The target is a DNA alkylation repair protein.

Target sequence: MSASLPIILTRLRRLGTQRNIAGMARFGITSKKAFGVGAGPLRLLAKNIGRDHARAHQLWKSGWLEARILAAFIDDPKLVTRRQMNAWVREFDNWAVCDGVCLHLFVKTRFAHEAAVRWCVRKAEFVKRAGFVMMAVLAVHDKEAADSVFRRYLRVIERSATDERNFVKKSVNWALRQIGKRNRRLGKEAMKVARRLAASGSSAARWVGSDAAREFAGKGIG

Starting nanobody, numbered sequentially along the chain: QVQLVESGGGLVQPGGSLRLSCAASGFTFSTYIMNWYRQVPGQGLEWVTSISTRGSTEYADSVKGRFTVSRDNPKSTVSLQMNSLKPEDTGVYYCMAFHEGGGREFHWGQGTQVTVSS

The two are predicted to dock like this:
């Protein structure tokens, strides 16, 4: 028998701490509805709840930050719909919910590559971030995808590297770095992109490229 | 299992110095931003200083010029040198590790007491 929504919310409130709220604020995780629960206790609670698609929707609708991340842990990727993903991504308002939901749920769905492409061209900061976060996590977790998928992502990354908004810029850089680390062939291609970006007139693109090239060089990539 | 263990606290007279240390285990230390916070009696939790994965430092205005944070990635330690201590620096000092990646990890130590008193 799955715990009820009120019981879960009560557990989240008890697990929260003011020290975590302070830490969240310091690192740019701002939300009017946050309990201050760290990732460790949250993962343990999710394990105790198990997979529950209906409960995941209830948790999401509550609006609490940690409830939404918990929703990502307990949802069933096979039951997640395209409509659900597009609705949830529009509600991302900080990097923690964005990255957490992408990493723990969306990457496991059959719509993951479609979402990456669809979201990376959107204007809203955290929708656009989610697109590149999806590319980064797919580069690590999708063992079956062909190199051609990631070559397409590299072209998108190069076009998008001029966005000066910090949370977008960092996600573009992360996607570039993870694709370059995926295998030797993509590493060579990603290093070429990094070098072109490092020579760009755009400050954001120069940082994206220079940072990636530094990591690749340090790891013998390229 | 993750552990952060603070040490080096104690009783010191105003104007004195202490060096706090925080030993970390159970995670990849070099990828975490390390932080010092303090709980001052009668006040809330206060951020003191941060040191990034690449060594960049930031300080609260109240401790600038008096406190120095450093990290030793091979030894998985972060240190806080506290000079010219004042009674208002009295409190429990906490080490906190923060990971910026997709998992947003917060790890807190147990704290070490610093008392600045005549």
């Amino acid at each position: 028998m799955s715990a009820s929504l009120p019981i879960i919310l009560t557990r989240l409130r008890r697990l929260g701490t003011q020290r975590n709220i302070a830490g969240m604020a310091r690192f740019g995780i701002t939300s009017k509805k946050a309990f201050g629960v760290g990732a460790g206790p949250l993962r343990l609670l999710a394990k105790n709840i198990g997979r529950d698609h209906a409960r995941a929707h209830q948790l999401w609708k509550s609006g609490w930050l940690e409830a939404r991340i918990l929703a990502a842990f307990i949802d069933d990727p096979k039951l997640v719909t395209r409509r659900q993903m597009n609705a949830w991504v529009r509600e991302f308002d900080n990097w923690a919910v964005c990255d957490g939901v992408c990493l723990h749920l969306f990457v496991k769905t059959r719509f993951a590559h479609e979402a990456a492409v669809r979201w990376c061209v959107r204007k809203a900061e955290f929708v656009k971030r989610a697109g590149f976060v999806m590319m980064a996590v797919l580069a690590v977790h999708d063992k079956e995808a062909a190199d051609s998928v990631f070559r397409r992502y590299l072209r998108v990354i190069e076009r998008s590297a001029t966005d000066e908004r910090n949370f977008v810029k960092k996600s573009v850089n992360w996607a570039l770095r993870q694709i370059g680390k995926r295998n030797r062939r993509l590493g060579k291609e990603a290093m070429k992109v990094a070098r072109r970006l490092a020579a760009s007139g755009s400050s954001a693109a120069r940082w994206v490229g220079s940072d990636a090239a530094r990591e690749f060089a340090g790891k013998g990539i390229g | 299992q993750v552990q952060l263990v603070e040490s080096g606290g104690g009783l010191v007279q105003p104007g004195g110095s202490l060096r706090l240390s925080c030993a970390a285990s159970g995670f990849t230390f070099s990828t975490y931003i390390m932080n010092w916070y303090r709980q001052v009696p009668g006040q809330g939790l206060e951020w003191v200083t941060s040191i990034s994965t690449r060594g960049s430092t930031e300080y609260a205005d109240s401790v600038k010029g008096r406190f120095t944070v450093s990290r030793d990635n091979p030894k998985s330690t972060v240190s806080l040198q506290m000079n010219s201590l004042k009674p208002e620096d009295t409190g429990v000092y906490y080490c906190m590790a923060f990971h910026e990646g997709g998992g947003r990890e917060f790890h807190w130590g147990q704290g070490t007491q610093v008392t600045v008193s005549s």

All structures and binding effects described here are computed, not measured.

Q: The first trial is F106->W in the binder's CDR3, where F106 rests against the target's N20, G23 and M24. Is weaker binding predicted than with the starting design, the initial baseline?

A: Yes, much weaker binding is predicted, so the baseline stands. The model cannot place the variant with confidence. The larger indole ring may not fit against this stretch of helix.

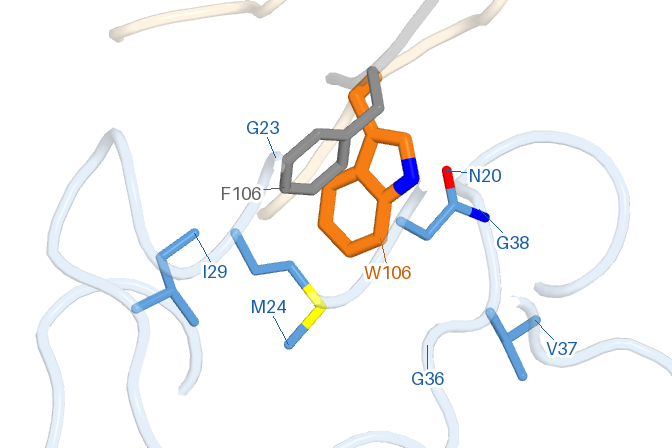
F106->W beside the target's N20, G23 and M24, with the old side chain gray, the new one orange and target residues blue. Each close-up shows one of several predicted models, with close polar atoms joined by dashes; a bond that most other predictions lack is treated as absent in the text.

Q: The binder's F98, in CDR3, contacts the target's F27 and W95. Predicted gain, loss or no change from F98->L?

A: Loss, and the mutation is dropped. No reliable binding geometry emerges. Leucine is hydrophobic too, but probably cannot replace a flat ring against these aromatic residues.

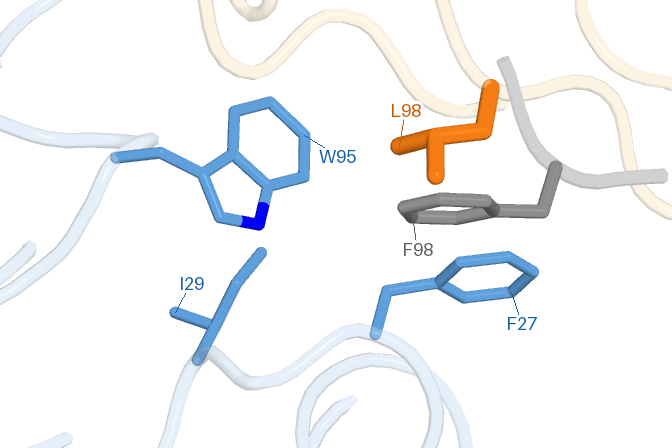
F98->L with the target's F27, I29 and W95.

Q: In CDR2, the binder's E58 forms a salt bridge with the target's R26. Statement: E58->L would impair predicted recognition of the target. True?

A: True, predicted recognition is impaired, so E58 stays. Leucine only grazes R26, and the binder's R54 comes near the like-charged target residue R177. Losing the charge pair is the likely cost.

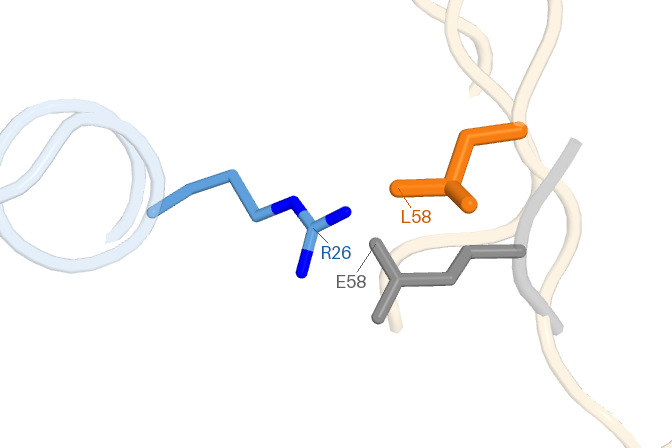
E58->L with the target's R26.

Q: The binder's G103, in CDR3, only brushes the target's A39. Could you say whether G103->L is predicted to improve or spoil binding?

A: It is predicted to improve it, and joins the baseline. The leucine makes light contact with A39, R43 and the target's own L103. Added nonpolar surface or a less flexible loop may help, though such faint contacts do not settle the reason.

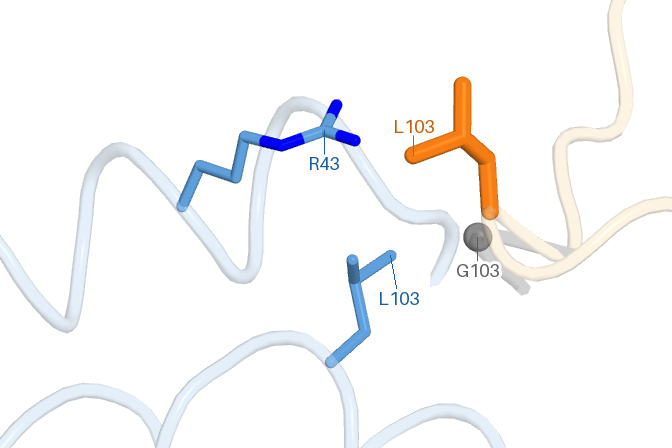
G103->L with the target's R43 and L103.

Q: Next along CDR3, the binder's R104 lies against the target's I29. True or false: the R104->P variant is expected to outperform the baseline in binding.

A: True, and the mutation is carried forward alongside G103->L. Proline touches the target's I29 and A96 and makes a backbone-to-backbone hydrogen bond with A39, while the binder's E100 settles against the target's W95. The compact ring probably suits this nonpolar patch and steadies the loop.

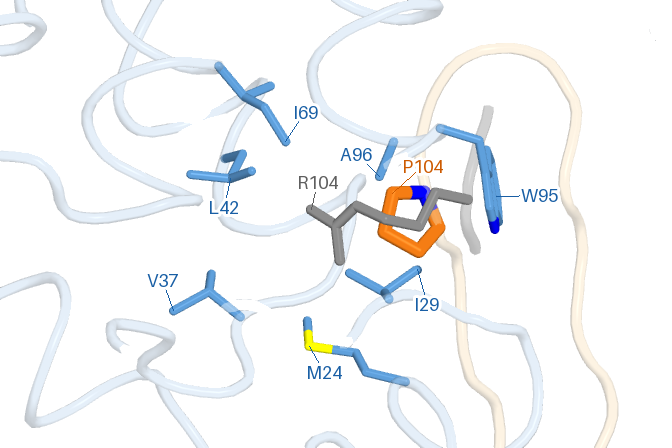
R104->P with target residues including I29, W95 and A96.

Q: F106->R replaces the binder's ring that meets the target's N20, G23 and M24. Is this variant predicted to bind less well than the baseline?

A: Yes, far weaker binding is predicted, and F106 is retained. Arginine touches the target's N20 and hydrogen bonds to its backbone, but leaves G23 and M24. The binder's M96 also reaches the target's F27. These contacts apparently cannot replace a phenyl ring lying over the helix.

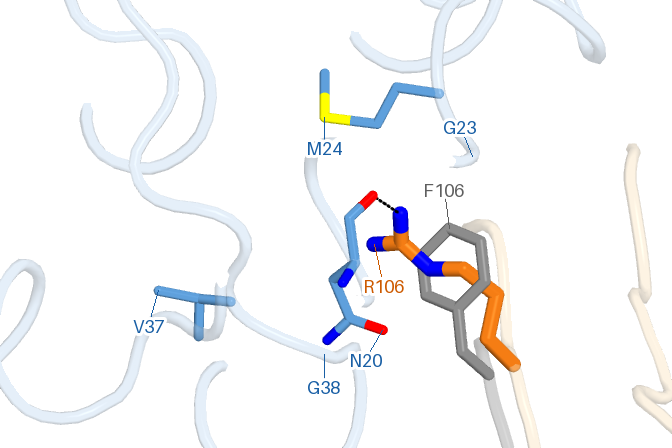
F106->R with the target's N20, G23 and M24.

Q: E58->D shortens the binder's acid that pairs with the target's R26. Is the prediction a gain, a loss or no change?

A: Essentially no change, so the baseline keeps E58. Aspartate preserves the salt bridge, although the one between the binder's E105 and the target's R43 disappears. Together with the leucine result, this suggests that charge matters more than length at position 58.

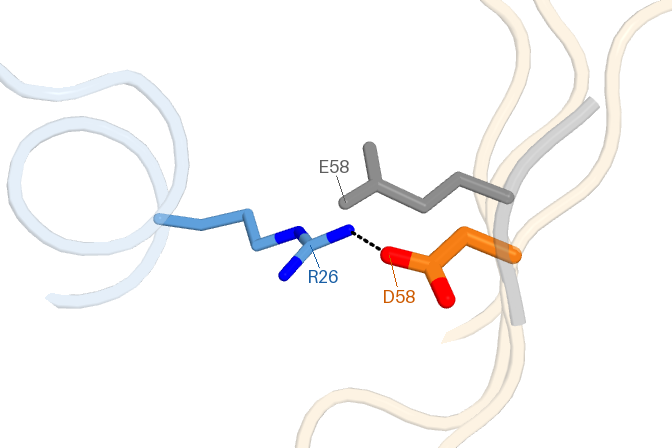
E58->D with the target's R26.

Q: The binder's E100, in CDR3, leans on the target's W95. Statement: E100->L would impair recognition in the model. True?

A: Not true; predicted recognition stays about steady, and the mutation is not adopted. Leucine also meets W95, so that contact does not seem to need a charge.

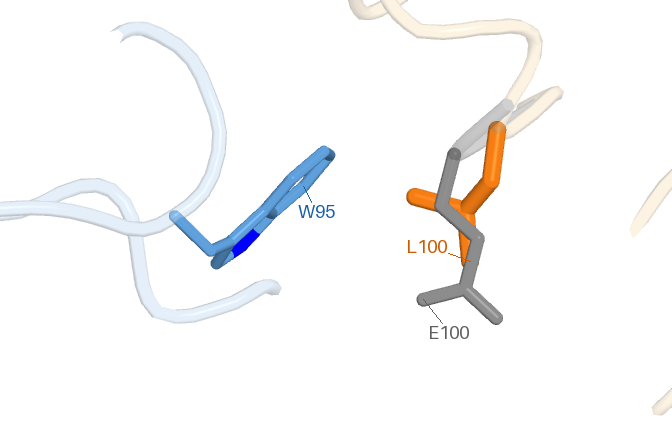
E100->L with the target's W95.

Q: The binder's P104 touches the target's I29 and A96, and its backbone hydrogen bonds to that of A39. Does P104->K tend to improve or spoil modelled binding?

A: It is predicted to spoil it badly, so proline remains. Lysine contacts the target's W95 but gives up the proline's partners. Like the original arginine, a long, charged side chain seems a poor match for this patch.

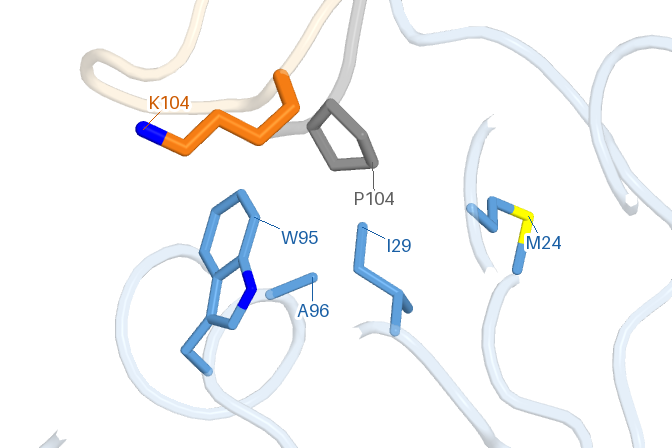
P104->K with the target's M24, I29, W95 and A96.

Q: The binder's H99, in CDR3, has no consistent contact with the target. True or false: the H99->K variant would outperform the baseline in predicted binding.

A: True, and it enters the baseline with G103->L and R104->P. Lysine itself only skims the target's W95. However, the binder's E100 gains a salt bridge with the target's K170, and the backbone of the binder's G102 hydrogen bonds to the target's D99. The benefit is probably indirect, through a repositioned loop.

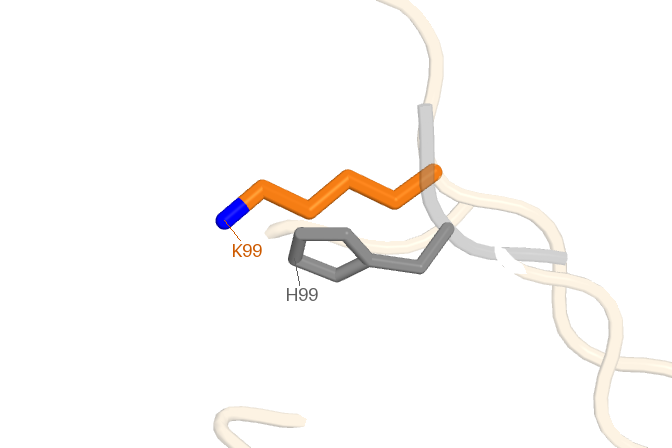
H99->K, with no target residue near enough to be drawn.

Q: F98->E puts an acid where the binder's ring meets the target's F27 and W95. Is weaker binding expected than with the baseline?

A: Yes, a large drop is predicted, and the baseline is unchanged. Glutamate keeps F27 but loses W95, and the binder's I33 and N35 come away from F27. New contacts, from the binder's Y37 to the target's A22 and from its P104 to F27, do not compensate. A charge among aromatic rings is probably costly.

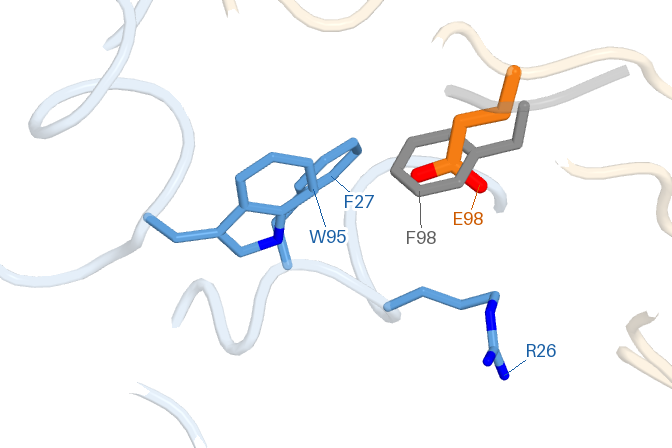
F98->E with the target's R26, F27 and W95.

Q: F98->W gives the binder a larger ring beside the target's F27 and W95. Gain, loss or no change in computed binding?

A: A large loss, so F98 stays. Tryptophan keeps both partners and adds the target's I29, and the binder's P104 regains its backbone bond with A39. Yet the binder's E100 and G102 lose their links to the target's K170 and D99. The extra bulk may displace the loop, even while making more local contact.

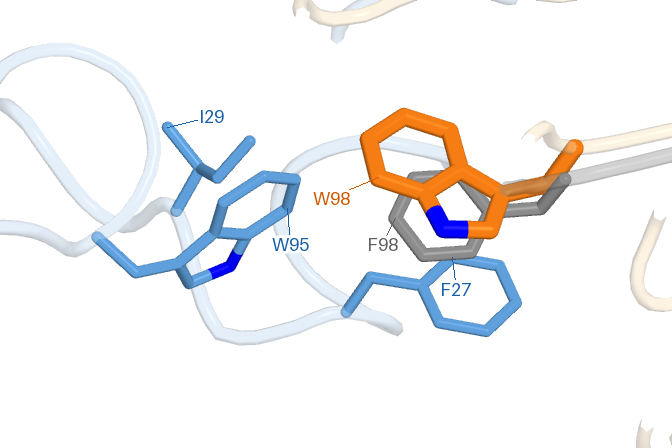
F98->W with the target's F27, I29 and W95.

Q: The binder's P104 now nestles against the target's I29, W95 and A96. Statement: P104->G would impair predicted recognition. True?

A: True, predicted recognition suffers, and the mutation is discarded. Glycine hardly reaches W95, and the binder's F106 takes up contact with I29. The links to the target's K170 and D99 are lost here too. Proline likely supplies both nonpolar contact and stiffness, and glycine offers neither.

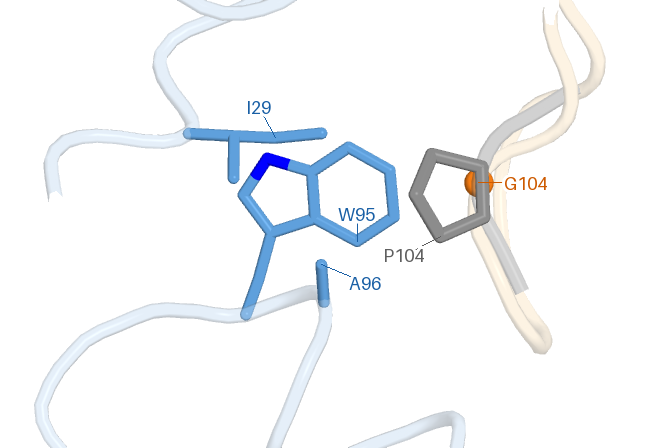
P104->G with the target's I29, W95 and A96.

Q: F98->I sets a branched aliphatic side chain where the binder contacts the target's F27 and W95. Could you say whether it is expected to improve or spoil binding?

A: It is expected to spoil it, and the baseline holds. Isoleucine touches F27, as the binder's M96 now does, but misses W95. It seems too short to span the site.

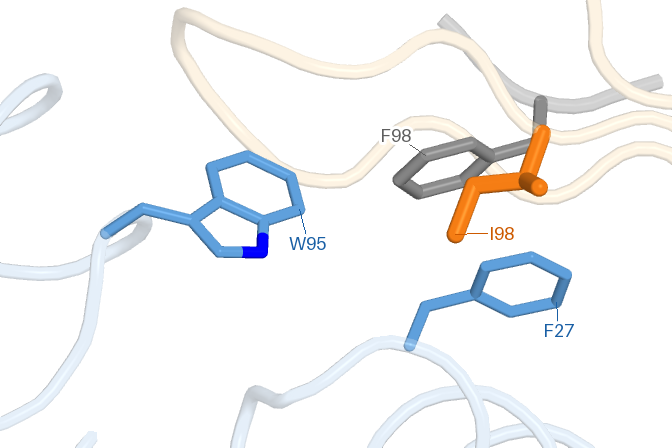
F98->I with the target's F27 and W95.

Q: In CDR2, the binder's R54 forms a salt bridge with the target's D211 and also touches the like-charged R214. True or false: the R54->E variant is predicted to outperform the baseline.

A: False, the two would roughly tie, and R54 is kept. Glutamate loses the salt bridge and sits near D211, now a like charge. With both an acid and a base on the target here, attraction and repulsion may leave little net preference.

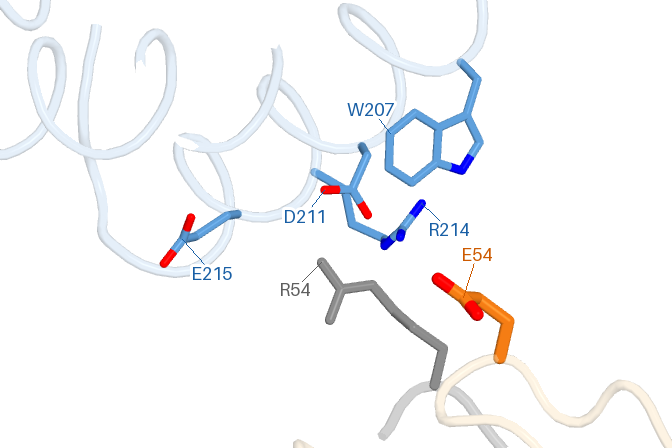
R54->E with the target's W207, D211, R214 and E215.

Q: The binder's N35, in CDR1, lies against the target's F27. Is the N35->L variant expected to bind less well than the baseline?

A: Yes, weaker binding is expected, so N35 remains. Leucine still touches F27, while the salt bridge from the binder's E100 to the target's K170 is lost. The local contacts do not explain the decline.

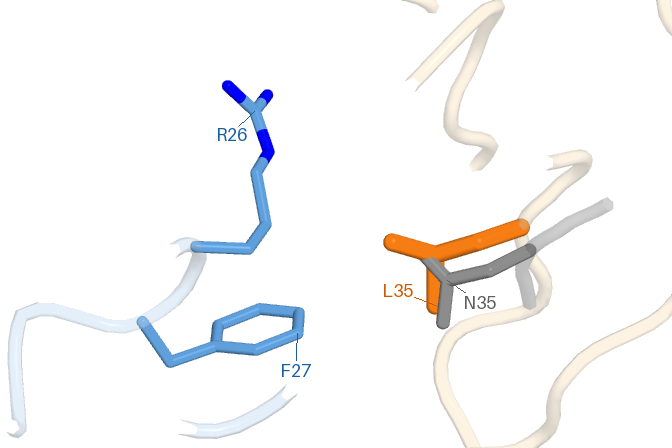
N35->L with the target's R26 and F27.

Q: F98->L is now tried on the baseline carrying H99->K, G103->L and R104->P, where the binder's F98 still meets the target's F27 and W95. Predicted gain, loss or no change?

A: Loss, and it is not carried forward. This time leucine can be placed, touching F27 but not W95. The binder's R54 also slips from the target's R214 toward R177. As with isoleucine, too little reach is the likely problem.

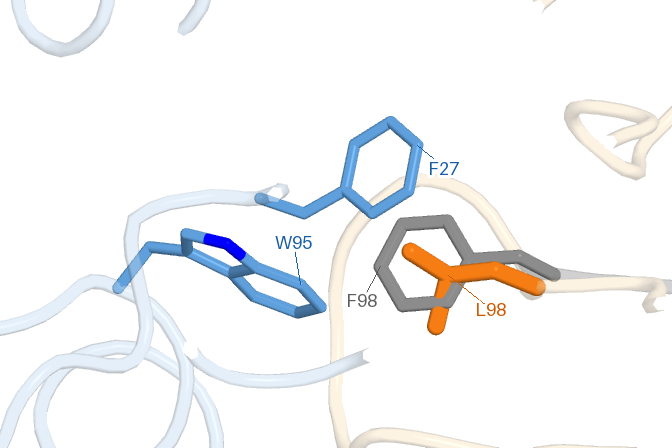
F98->L with the target's F27 and W95.

The best design overall combines H99->K, G103->L and R104->P, and is predicted to bind far better than the start, with a confidently modelled interface.

Final sequence: QVQLVESGGGLVQPGGSLRLSCAASGFTFSTYIMNWYRQVPGQGLEWVTSISTRGSTEYADSVKGRFTVSRDNPKSTVSLQMNSLKPEDTGVYYCMAFKEGGLPEFHWGQGTQVTVSS

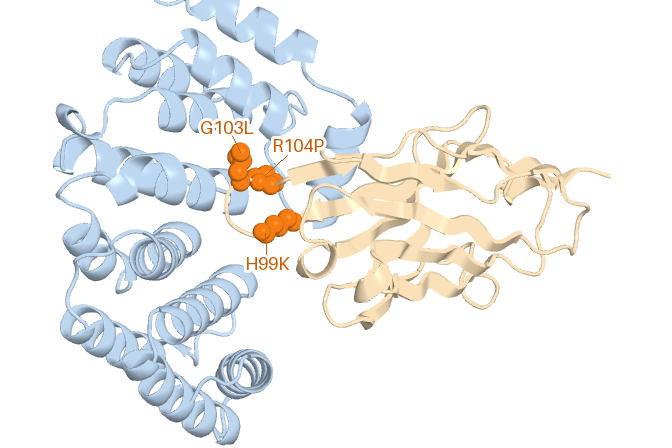
The final complex, with the target pale blue, the binder pale orange and the side chains that differ from the start as orange spheres.

Against this target, the predictions favor a closely fitted, largely nonpolar CDR3. They prefer phenylalanine at binder position 98, against the target's F27 and W95, and at 106, against N20, G23 and M24. Proline at 104 suits the target's I29, W95 and A96, and leucine at 103 ends up against A39, I69 and F73. Lysine at 99 appears to help its neighbors reach the target's K170 and D99.

Outside CDR3, the predictions favor an acid at binder position 58 for the target's R26, and asparagine over leucine at 35. The binder's I33, L45, W47 and W108 also contact the target but are not varied. Position 54 tolerates either charge, and 100 tolerates leucine, though that trial precedes its salt bridge with K170.

The changes the predictions disfavor are larger or charged side chains at 98 and 106, aliphatic ones at 98, long basic residues or glycine at 104, and loss of the negative charge at 58.